Biochemist: The target is a ThiS family protein from Couchioplanes caeruleus.

Target sequence: MHIRLPGTLLHYVGHSDALIYDAGTVRDALSMLVQEYPPLGLVLLDPTGQVQRFHSLFLNGEQLRNDELDRSAAADDRLEVLTAIAGG

Starting minibinder: SLSPVERGAQAVYMAIVLAGPDRAEELARELSARELRRIFRGLLRRNQRRHPELAGEMIREIEALSDEEFKRIAREAARILREGARRNQ

The two are predicted to dock like this:
């Protein structure tokens, strides 16, 4: 899975645009990202493993809800994180 | 579900991200709680103008923190986020 972060979070990944994780689910990929870059744990996921309400997720261009993070992830899937309003 | 302190902390983290890691640490160290709250309110409003309801929620969550809780959370988070940004230069 390829992950893109909003510009405000790029500071915490050293301006890498190669955030690629071999994960079984979207949740696992986000967990791997936070494990690689621990400061993102303050701003991306809450303690329950849900995405904080400040962000929206788009999987292959389609908005993903917090109850859909256990969807299967494929190697060519593209997840975009945008700093946006919670709710649909 | 998140406690009021946890919700307030998350709103502070977002304000720190909007301020930038170096500036947020400097401000958290040097300003009173009153001055720092004023700055964070401005950042949340300016960067969330398309979504004023979310900005209002975050501002209320920060206001629910005591001055001591607010300053402690802001200082600690600003330090952690600055260290993370510097490590990945």
């Amino acid at each position: 899975m390829h992950i893109r972060l909003p510009g405000t979070l790029l500071h915490y990944v050293g301006h890498s645009d190669a955030l690629i994780y071999d994960a079984g689910t979207v949740r696992d990929a986000l967990s791997m990202l936070v494990q690689e870059y621990p400061p993102l744990g303050l701003v991306l996921l809450d303690p329950t493993g849900q995405v904080q309400r400040f962000h929206s997720l788009f999987l292959n261009g389609e908005q993903l809800r917090n109850d859909e993070l256990d969807r299967s992830a494929a190697a060519d899937d593209r997840l975009e994180v945008l700093t946006a309003i919670a709710g649909g | 579900s998140l406690s009021p302190v946890e919700r307030g902390a998350q709103a502070v983290y977002m304000a720190i991200v909007l301020a930038g890691p170096d500036r947020a640490e400097e401000l958290a160290r040097e300003l009173s709680a009153r001055e720092l709250r004023r700055i964070f309110r401005g950042l949340l409003r300016r960067n969330q103008r398309r979504h004023p309801e979310l900005a209002g929620e975050m501002i209320r969550e920060i206001e629910a923190l005591s001055d001591e809780e607010f300053k402690r959370i802001a200082r600690e988070a600003a330090r952690i986020l600055r260290e993370g940004a510097r490590r990945n230069q």

Every structure and binding outcome here is computed, not measured.

The first trial mutates the binder with p.Gln10Arg + p.Asn88Leu. What happens?

Structural biologist: Binder Gln10 rests against target Gln52, while binder Asn88 hydrogen-bonds to the target's Tyr12 backbone and touches Val13 and Tyr37. Predicted affinity falls sharply, and no reliable complex emerges. Leucine's side chain cannot make that hydrogen bond, which may contribute. The starting sequence remains the working design.

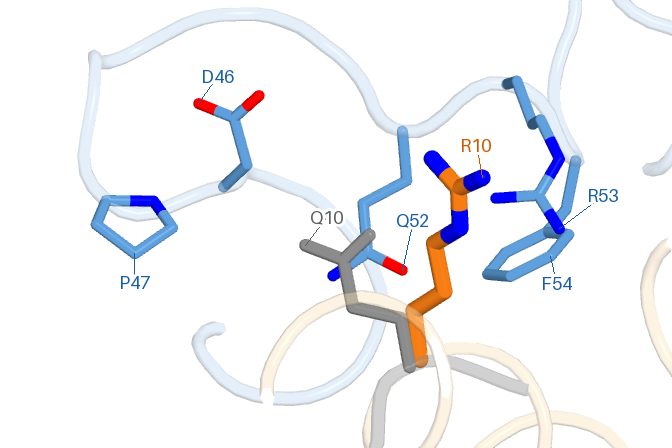
Binder p.Gln10Arg near target Gln52, Arg53 and Phe54, with the old side chain gray, the new orange and target residues blue. Dashes in these pictures mark polar contacts in a single prediction; only those that persist from model to model count as bonds in the text.

Biochemist: What about p.Ala11Met + p.Tyr13His + p.Met14Ile + p.Met58Tyr?

Structural biologist: Binder Ala11 has no regular partner, Tyr13 meets target Leu42, and both methionines meet target Phe54, with Met14 also reaching Thr83. The set is predicted to diminish binding greatly, leaving the binder's placement uncertain. Reshaping several hydrophobic contacts at once probably spoils the fit.

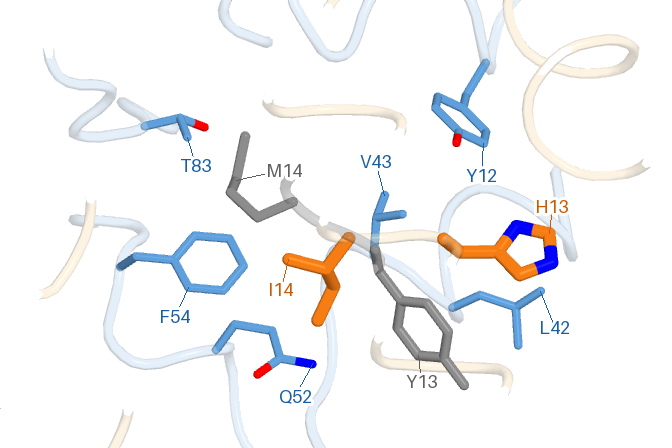
Mutations p.Met14Ile + p.Tyr13His near target Leu42, Phe54 and Thr83.

Biochemist: And p.Ile80Gly + p.Gly84Ile?

Structural biologist: In the binder's fifth helix, Ile80 lies against target Leu42 and Gly84 grazes target Pro39. Predicted affinity falls steeply, with no dependable arrangement. Glycine at 80 may cost packing and helix stability, while isoleucine at 84 may crowd the interface.

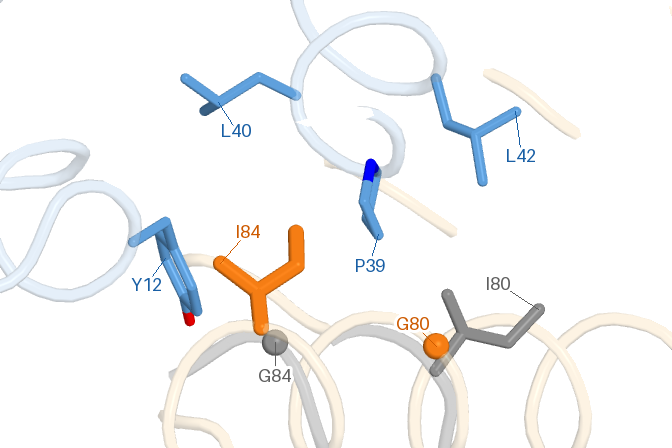
Mutations p.Gly84Ile + p.Ile80Gly beside target Pro39 and Leu42.

Biochemist: How does p.Ala11Pro + p.Leu18Gly + p.Leu31Lys + p.Asn47Trp fare?

Structural biologist: None of the four original residues consistently touches the target. The combination is predicted to boost binding and becomes the working design. Binder Trp47 now covers target Phe54 and Ile85, Pro11 brushes target Arg53 and Phe54, and Gly18 brushes target Ile85. Burying hydrophobic surface under tryptophan's broad ring is a plausible benefit, though this trial cannot isolate it.

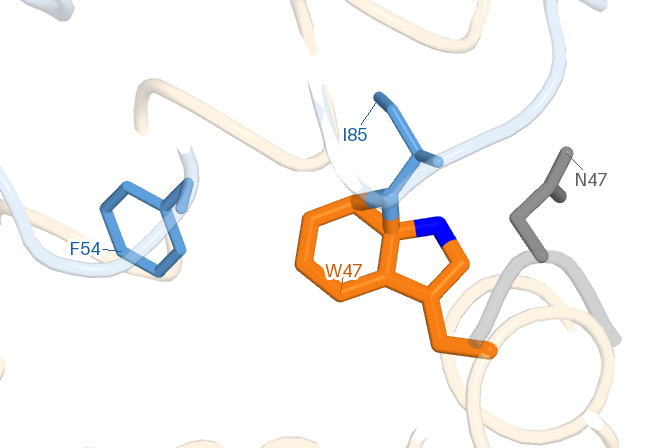
Mutation p.Asn47Trp with target Phe54 and Ile85.

Biochemist: What follows from p.Leu2Met + p.Pro21Asp + p.Leu54Thr + p.Gln89Asp?

Structural biologist: Binder Leu2 contacts target Pro47, Pro21 target His11, and Leu54 target Arg53 and Phe54; Gln89 skims target His15. There is a large fall in predicted affinity, and no trustworthy complex. Polar replacements at 21 and 54 may suit those packing sites poorly.

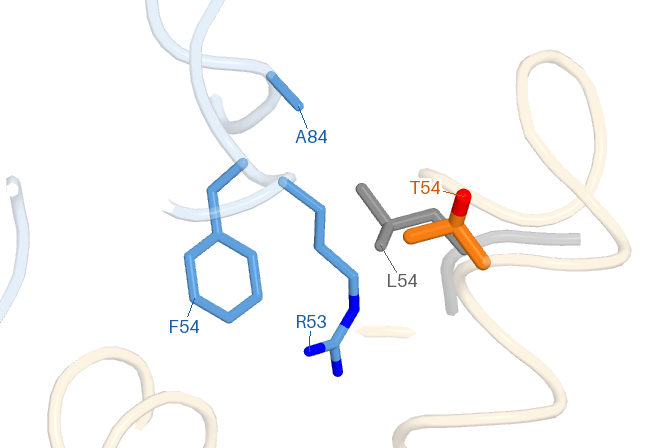
Mutation p.Leu54Thr near target Arg53, Phe54 and Ala84.

Biochemist: And p.Leu2Phe + p.Glu61Ser?

Structural biologist: Binder Leu2 sits on target Pro47, and Glu61, in the fourth helix, forms a salt bridge with target Arg53. The pair is predicted to diminish binding severely. Docking becomes uncertain, perhaps partly because serine lacks the charge to pair with arginine.

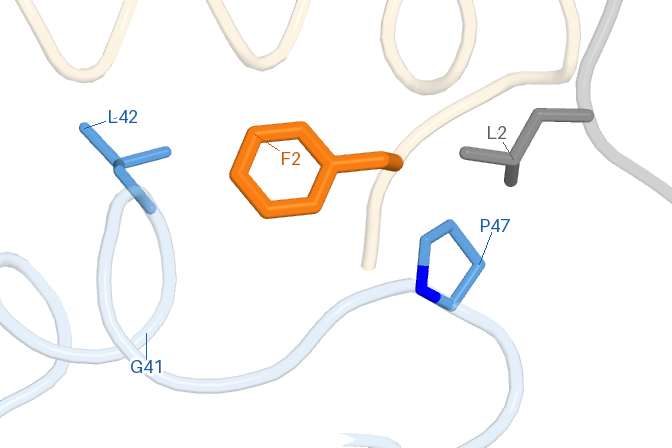
Mutation p.Leu2Phe beside target Leu42 and Pro47.

Biochemist: What does p.Tyr13Gln + p.Leu81Gly do?

Structural biologist: Both original residues touch target Leu42, and binder Leu81 also meets target Tyr12 and Pro39. Predicted affinity falls heavily, without a credible bound structure. The likely cost is losing two large side chains from one hydrophobic patch.

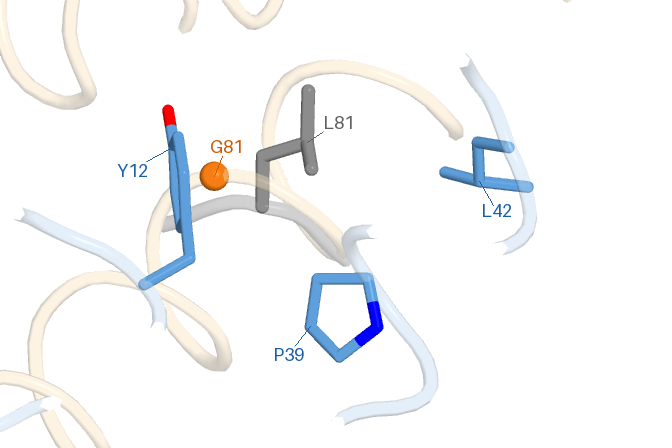
Mutation p.Leu81Gly with target Tyr12, Pro39 and Leu42.

Biochemist: How about p.Arg46Met + p.Ala85Val?

Structural biologist: Binder Arg46 just reaches target Gly88, and Ala85 rests on target Tyr12. This is predicted to diminish binding greatly. Binder Val85 keeps that contact, Met46 has no lasting partner, and Trp47 leaves target Phe54, while Val17 gains a backbone hydrogen bond to target Tyr12. These changes hardly explain so large a loss.

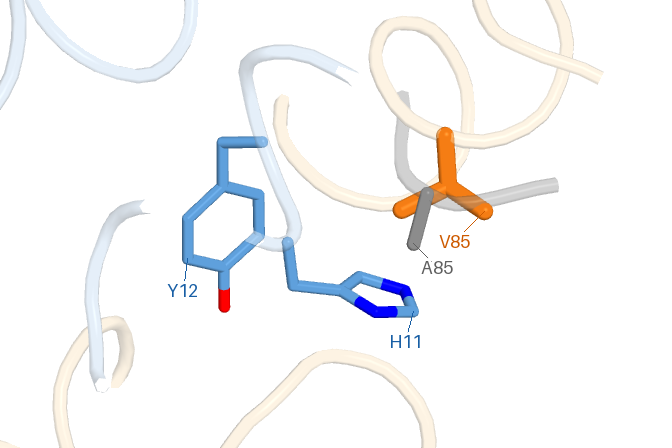
Mutation p.Ala85Val near target His11 and Tyr12.

Biochemist: And p.Glu61Lys + p.Asn88Gly?

Structural biologist: Binder Glu61 pairs with target Arg53; Asn88 hydrogen-bonds to the target's Tyr12 backbone and touches Val13 and Gly14. Predicted affinity falls sharply, and the binder has no clear placement. Lysine probably repels the arginine, and glycine has no side chain to supply the hydrogen bond.

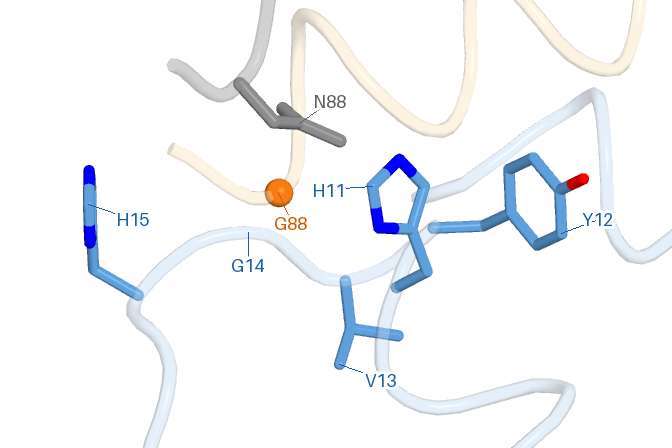
Mutation p.Asn88Gly beside target Tyr12, Val13 and Gly14.

Biochemist: What happens with p.Asp22Glu + p.Lys71Glu?

Structural biologist: Neither position maintains contact with the target. Predicted affinity rises, and both mutations join the working design. The new glutamates also lack target partners. Elsewhere, binder Val17 gains target Leu42 and a backbone hydrogen bond to target Tyr12, and Met58 gains target Ile85, while Trp47 loses target Phe54 and Leu81 loses target Leu42. The benefit seems indirect, and its cause is unclear.

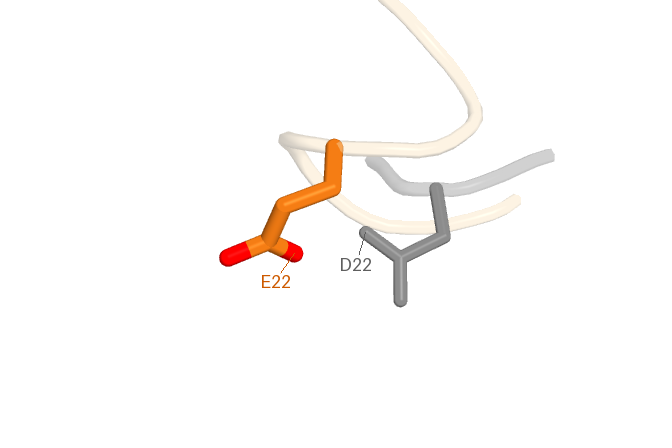
Mutation p.Asp22Glu, with no target residue close enough to draw.

Biochemist: And p.Glu57Gln + p.Ala77Arg?

Structural biologist: Binder Glu57 makes a salt bridge to target Arg53, and Ala77 lightly touches target Leu42. The mutations are predicted to diminish binding drastically, leaving no reliable complex. Neutral glutamine gives up the charge pairing, and a long, charged arginine may fit poorly beside leucine.

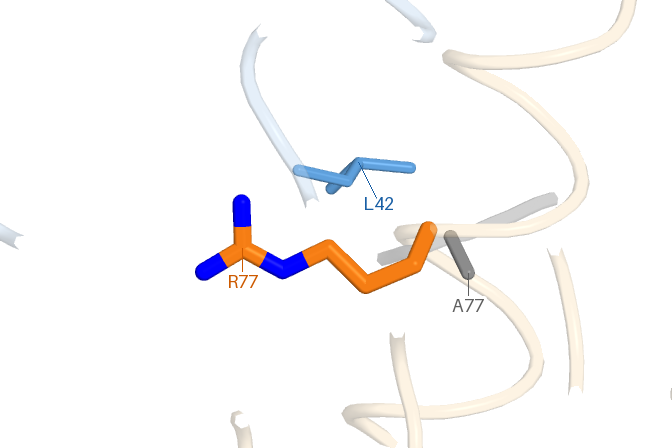
Mutation p.Ala77Arg near target Leu42.

Biochemist: What comes of p.Gly18Ser + p.His51Val?

Structural biologist: Binder Gly18 grazes target Thr8 and Ala86, while His51, in a loop, contacts target Ala84. The pair is predicted to boost binding and is carried into the working design. Binder Val51 spans target Ala84 and Ile85, Ser18 has no persistent partner, and Met14 loses target Thr83. Valine may suit this nonpolar stretch, and replacing glycine may steady the first helix; either could account for the gain.

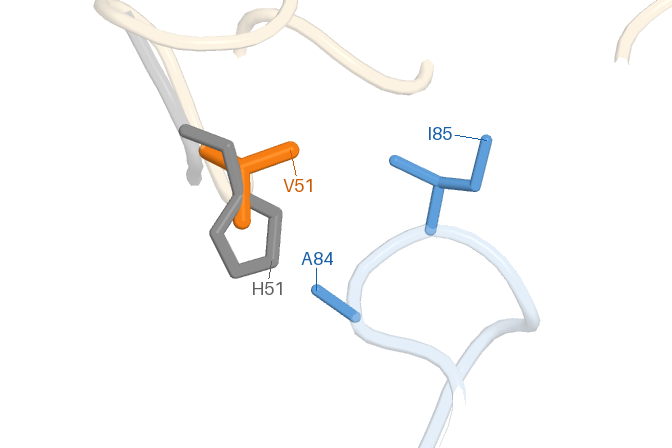
Mutation p.His51Val with target Ala84 and Ile85.

Biochemist: How does p.Glu61Asp + p.Ala77Thr compare?

Structural biologist: Binder Glu61 bridges to target Arg53, and Ala77 skims target Leu42. Predicted affinity falls. Aspartate keeps the bridge and threonine settles against the leucine, but binder Val17 loses that leucine and Gly20 loses its backbone hydrogen bond to target Tyr12. A shorter acid and a bulkier residue 77 may disturb the fit, despite new contacts elsewhere.

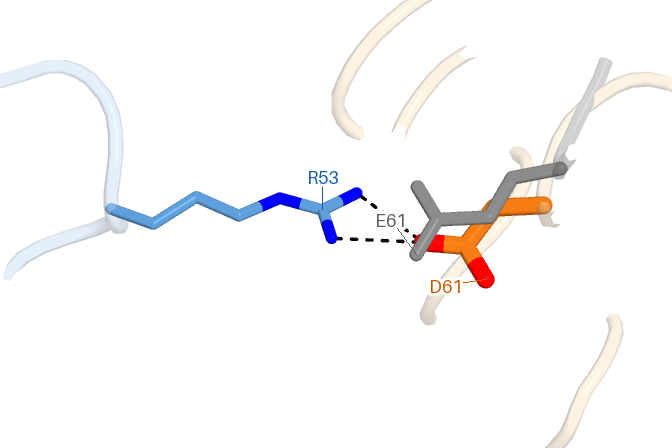
Mutation p.Glu61Asp beside target Arg53.

Biochemist: And p.Ile80Ala + p.Leu81Tyr?

Structural biologist: Binder Ile80 covers target Pro38 and Leu42, and Leu81 covers target Tyr12 and Pro39. These mutations are predicted to diminish binding. Binder Ala80 makes only glancing contacts, while Tyr81 switches to target His11, adding a backbone hydrogen bond. That probably fails to repay the lost hydrophobic packing.

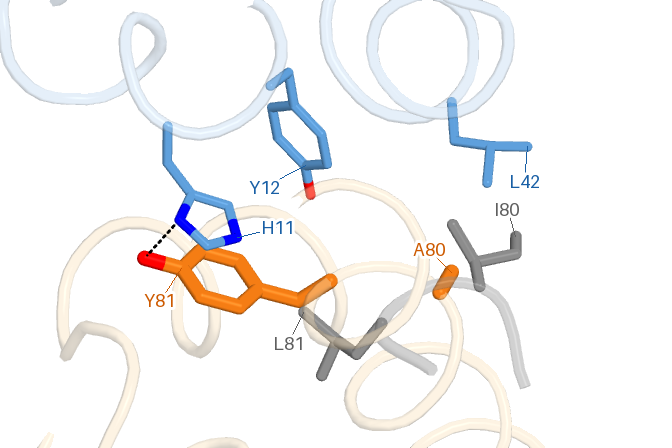
Mutations p.Leu81Tyr + p.Ile80Ala near target His11, Tyr12 and Leu42.

Biochemist: What about p.Ser18His + p.Ala77Glu?

Structural biologist: Binder Ser18 has no regular partner, and Ala77 brushes target Leu42. Predicted affinity falls a long way. Neither replacement holds a target contact, the binder shifts, and its Val17 loses target Leu42 and the hydrogen bond to target Tyr12. A charge beside the hydrophobic patch may be unfavorable.

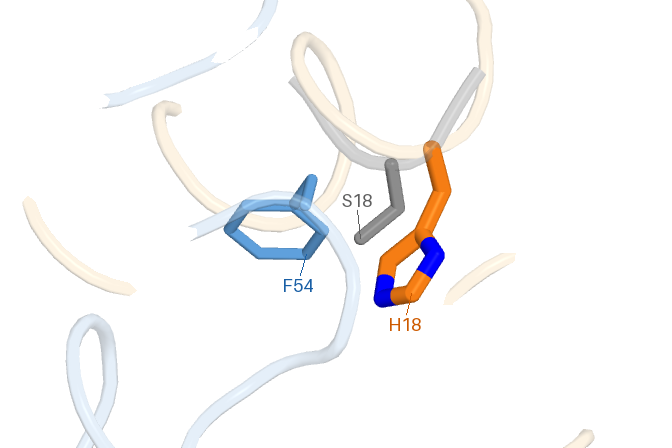
Mutation p.Ser18His with target Phe54.

Biochemist: And the trial with p.Val17Ser + p.Ala33Pro + p.Trp47Lys + p.Ile80Ala?

Structural biologist: Binder Val17 nestles among target Tyr12, Leu42 and Val43. Trp47 lies on target Ile85 and hydrogen-bonds to its backbone, Ile80 meets target Pro38 and Leu42, and Ala33 has no stable partner. The set is predicted to diminish binding greatly. The binder moves: Ser17 hydrogen-bonds to target Tyr12 but loses its other partners, and Lys47 and Ala80 only graze the target. Reduced hydrophobic contact is a likely cause, and proline may distort the third helix.

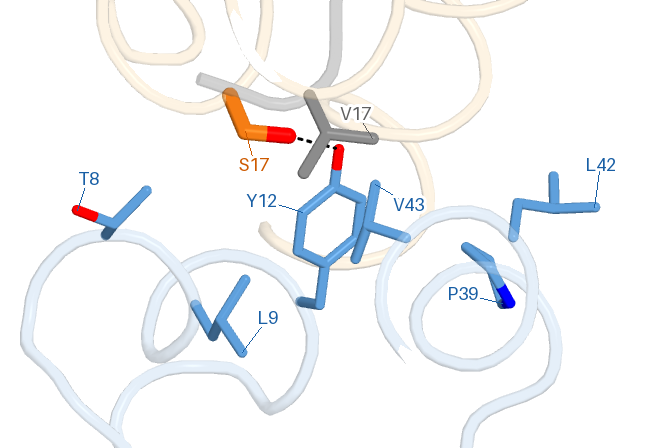
Mutation p.Val17Ser among target Tyr12, Leu42 and Val43.

Biochemist: What does p.Val17Leu + p.Glu57Phe give?

Structural biologist: Binder Val17 has those same partners, including its backbone hydrogen bond to target Tyr12; Glu57 now only brushes target Arg53. Predicted affinity falls steeply. Binder Leu17 meets target Leu9, Val43 and Phe54 instead, Phe57 leans on target Arg53, and Gln10 loses target Gln52 and Phe54. Leucine's extra bulk may reseat the first helix unfavorably.

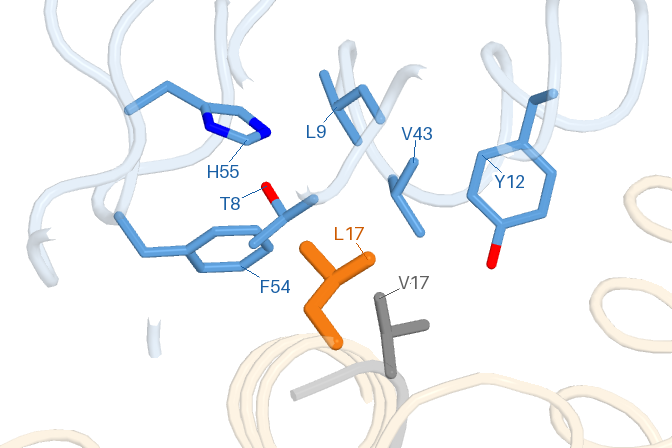
Mutation p.Val17Leu near target Leu9, Tyr12, Val43 and Phe54.

Biochemist: And p.Pro21Met + p.Ala77Val?

Structural biologist: Binder Pro21 sits against target His11 and Tyr12, and Ala77 just reaches target Leu42. The pair is predicted to diminish binding severely, with no convincing complex. Proline's rigid ring may matter at the start of the second helix, and position 77 may have little spare room.

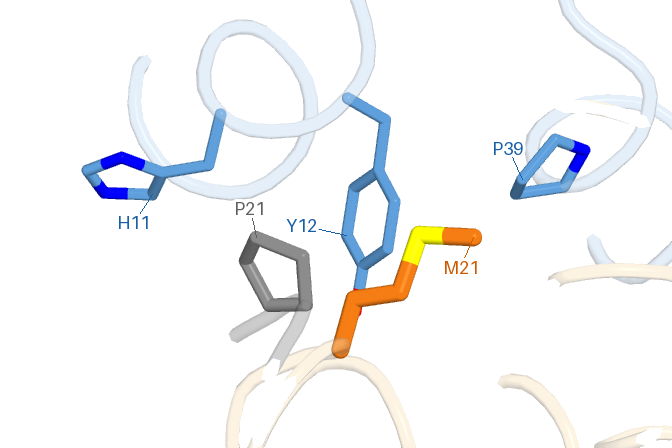
Mutation p.Pro21Met beside target His11, Tyr12 and Pro39.

Biochemist: Which design comes out best overall?

Structural biologist: The one carrying p.Ala11Pro + p.Leu18Ser + p.Asp22Glu + p.Leu31Lys + p.Asn47Trp + p.His51Val + p.Lys71Glu. Its predicted affinity is far above the starting design's, and its interface is modelled with confidence.

Final sequence: SLSPVERGAQPVYMAIVSAGPERAEELAREKSARELRRIFRGLLRRWQRRVPELAGEMIREIEALSDEEFERIAREAARILREGARRNQ

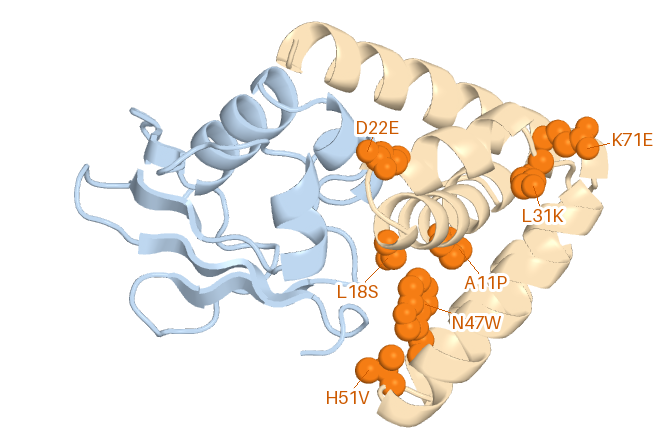
The final complex, with the target pale blue, the binder pale orange and side chains that differ from the start as orange spheres.

Biochemist: So what does this target want from a binder?

Structural biologist: The predictions favor closely fitted hydrophobic side chains over two patches. Binder Tyr13, Val17, Pro21, Ile80 and Leu81 cover the region around target Tyr12, Pro39 and Leu42, supported by backbone hydrogen bonds from binder Val17 and Gly20. Binder Met14, Trp47, Val51 and Met58 cover the region around target Phe54 and Ile85. Alongside, the predictions favor glutamate at binder position 61 to pair with target Arg53, and a small alanine at binder position 77.

They argue against shrinking binder Ile80, enlarging Ala77, removing the negative charge at 61, or putting polar residues at the hydrophobic sites, and even leucine for Val17 appears in a much poorer variant. Because every trial combines mutations, each of these single-position preferences remains an inference.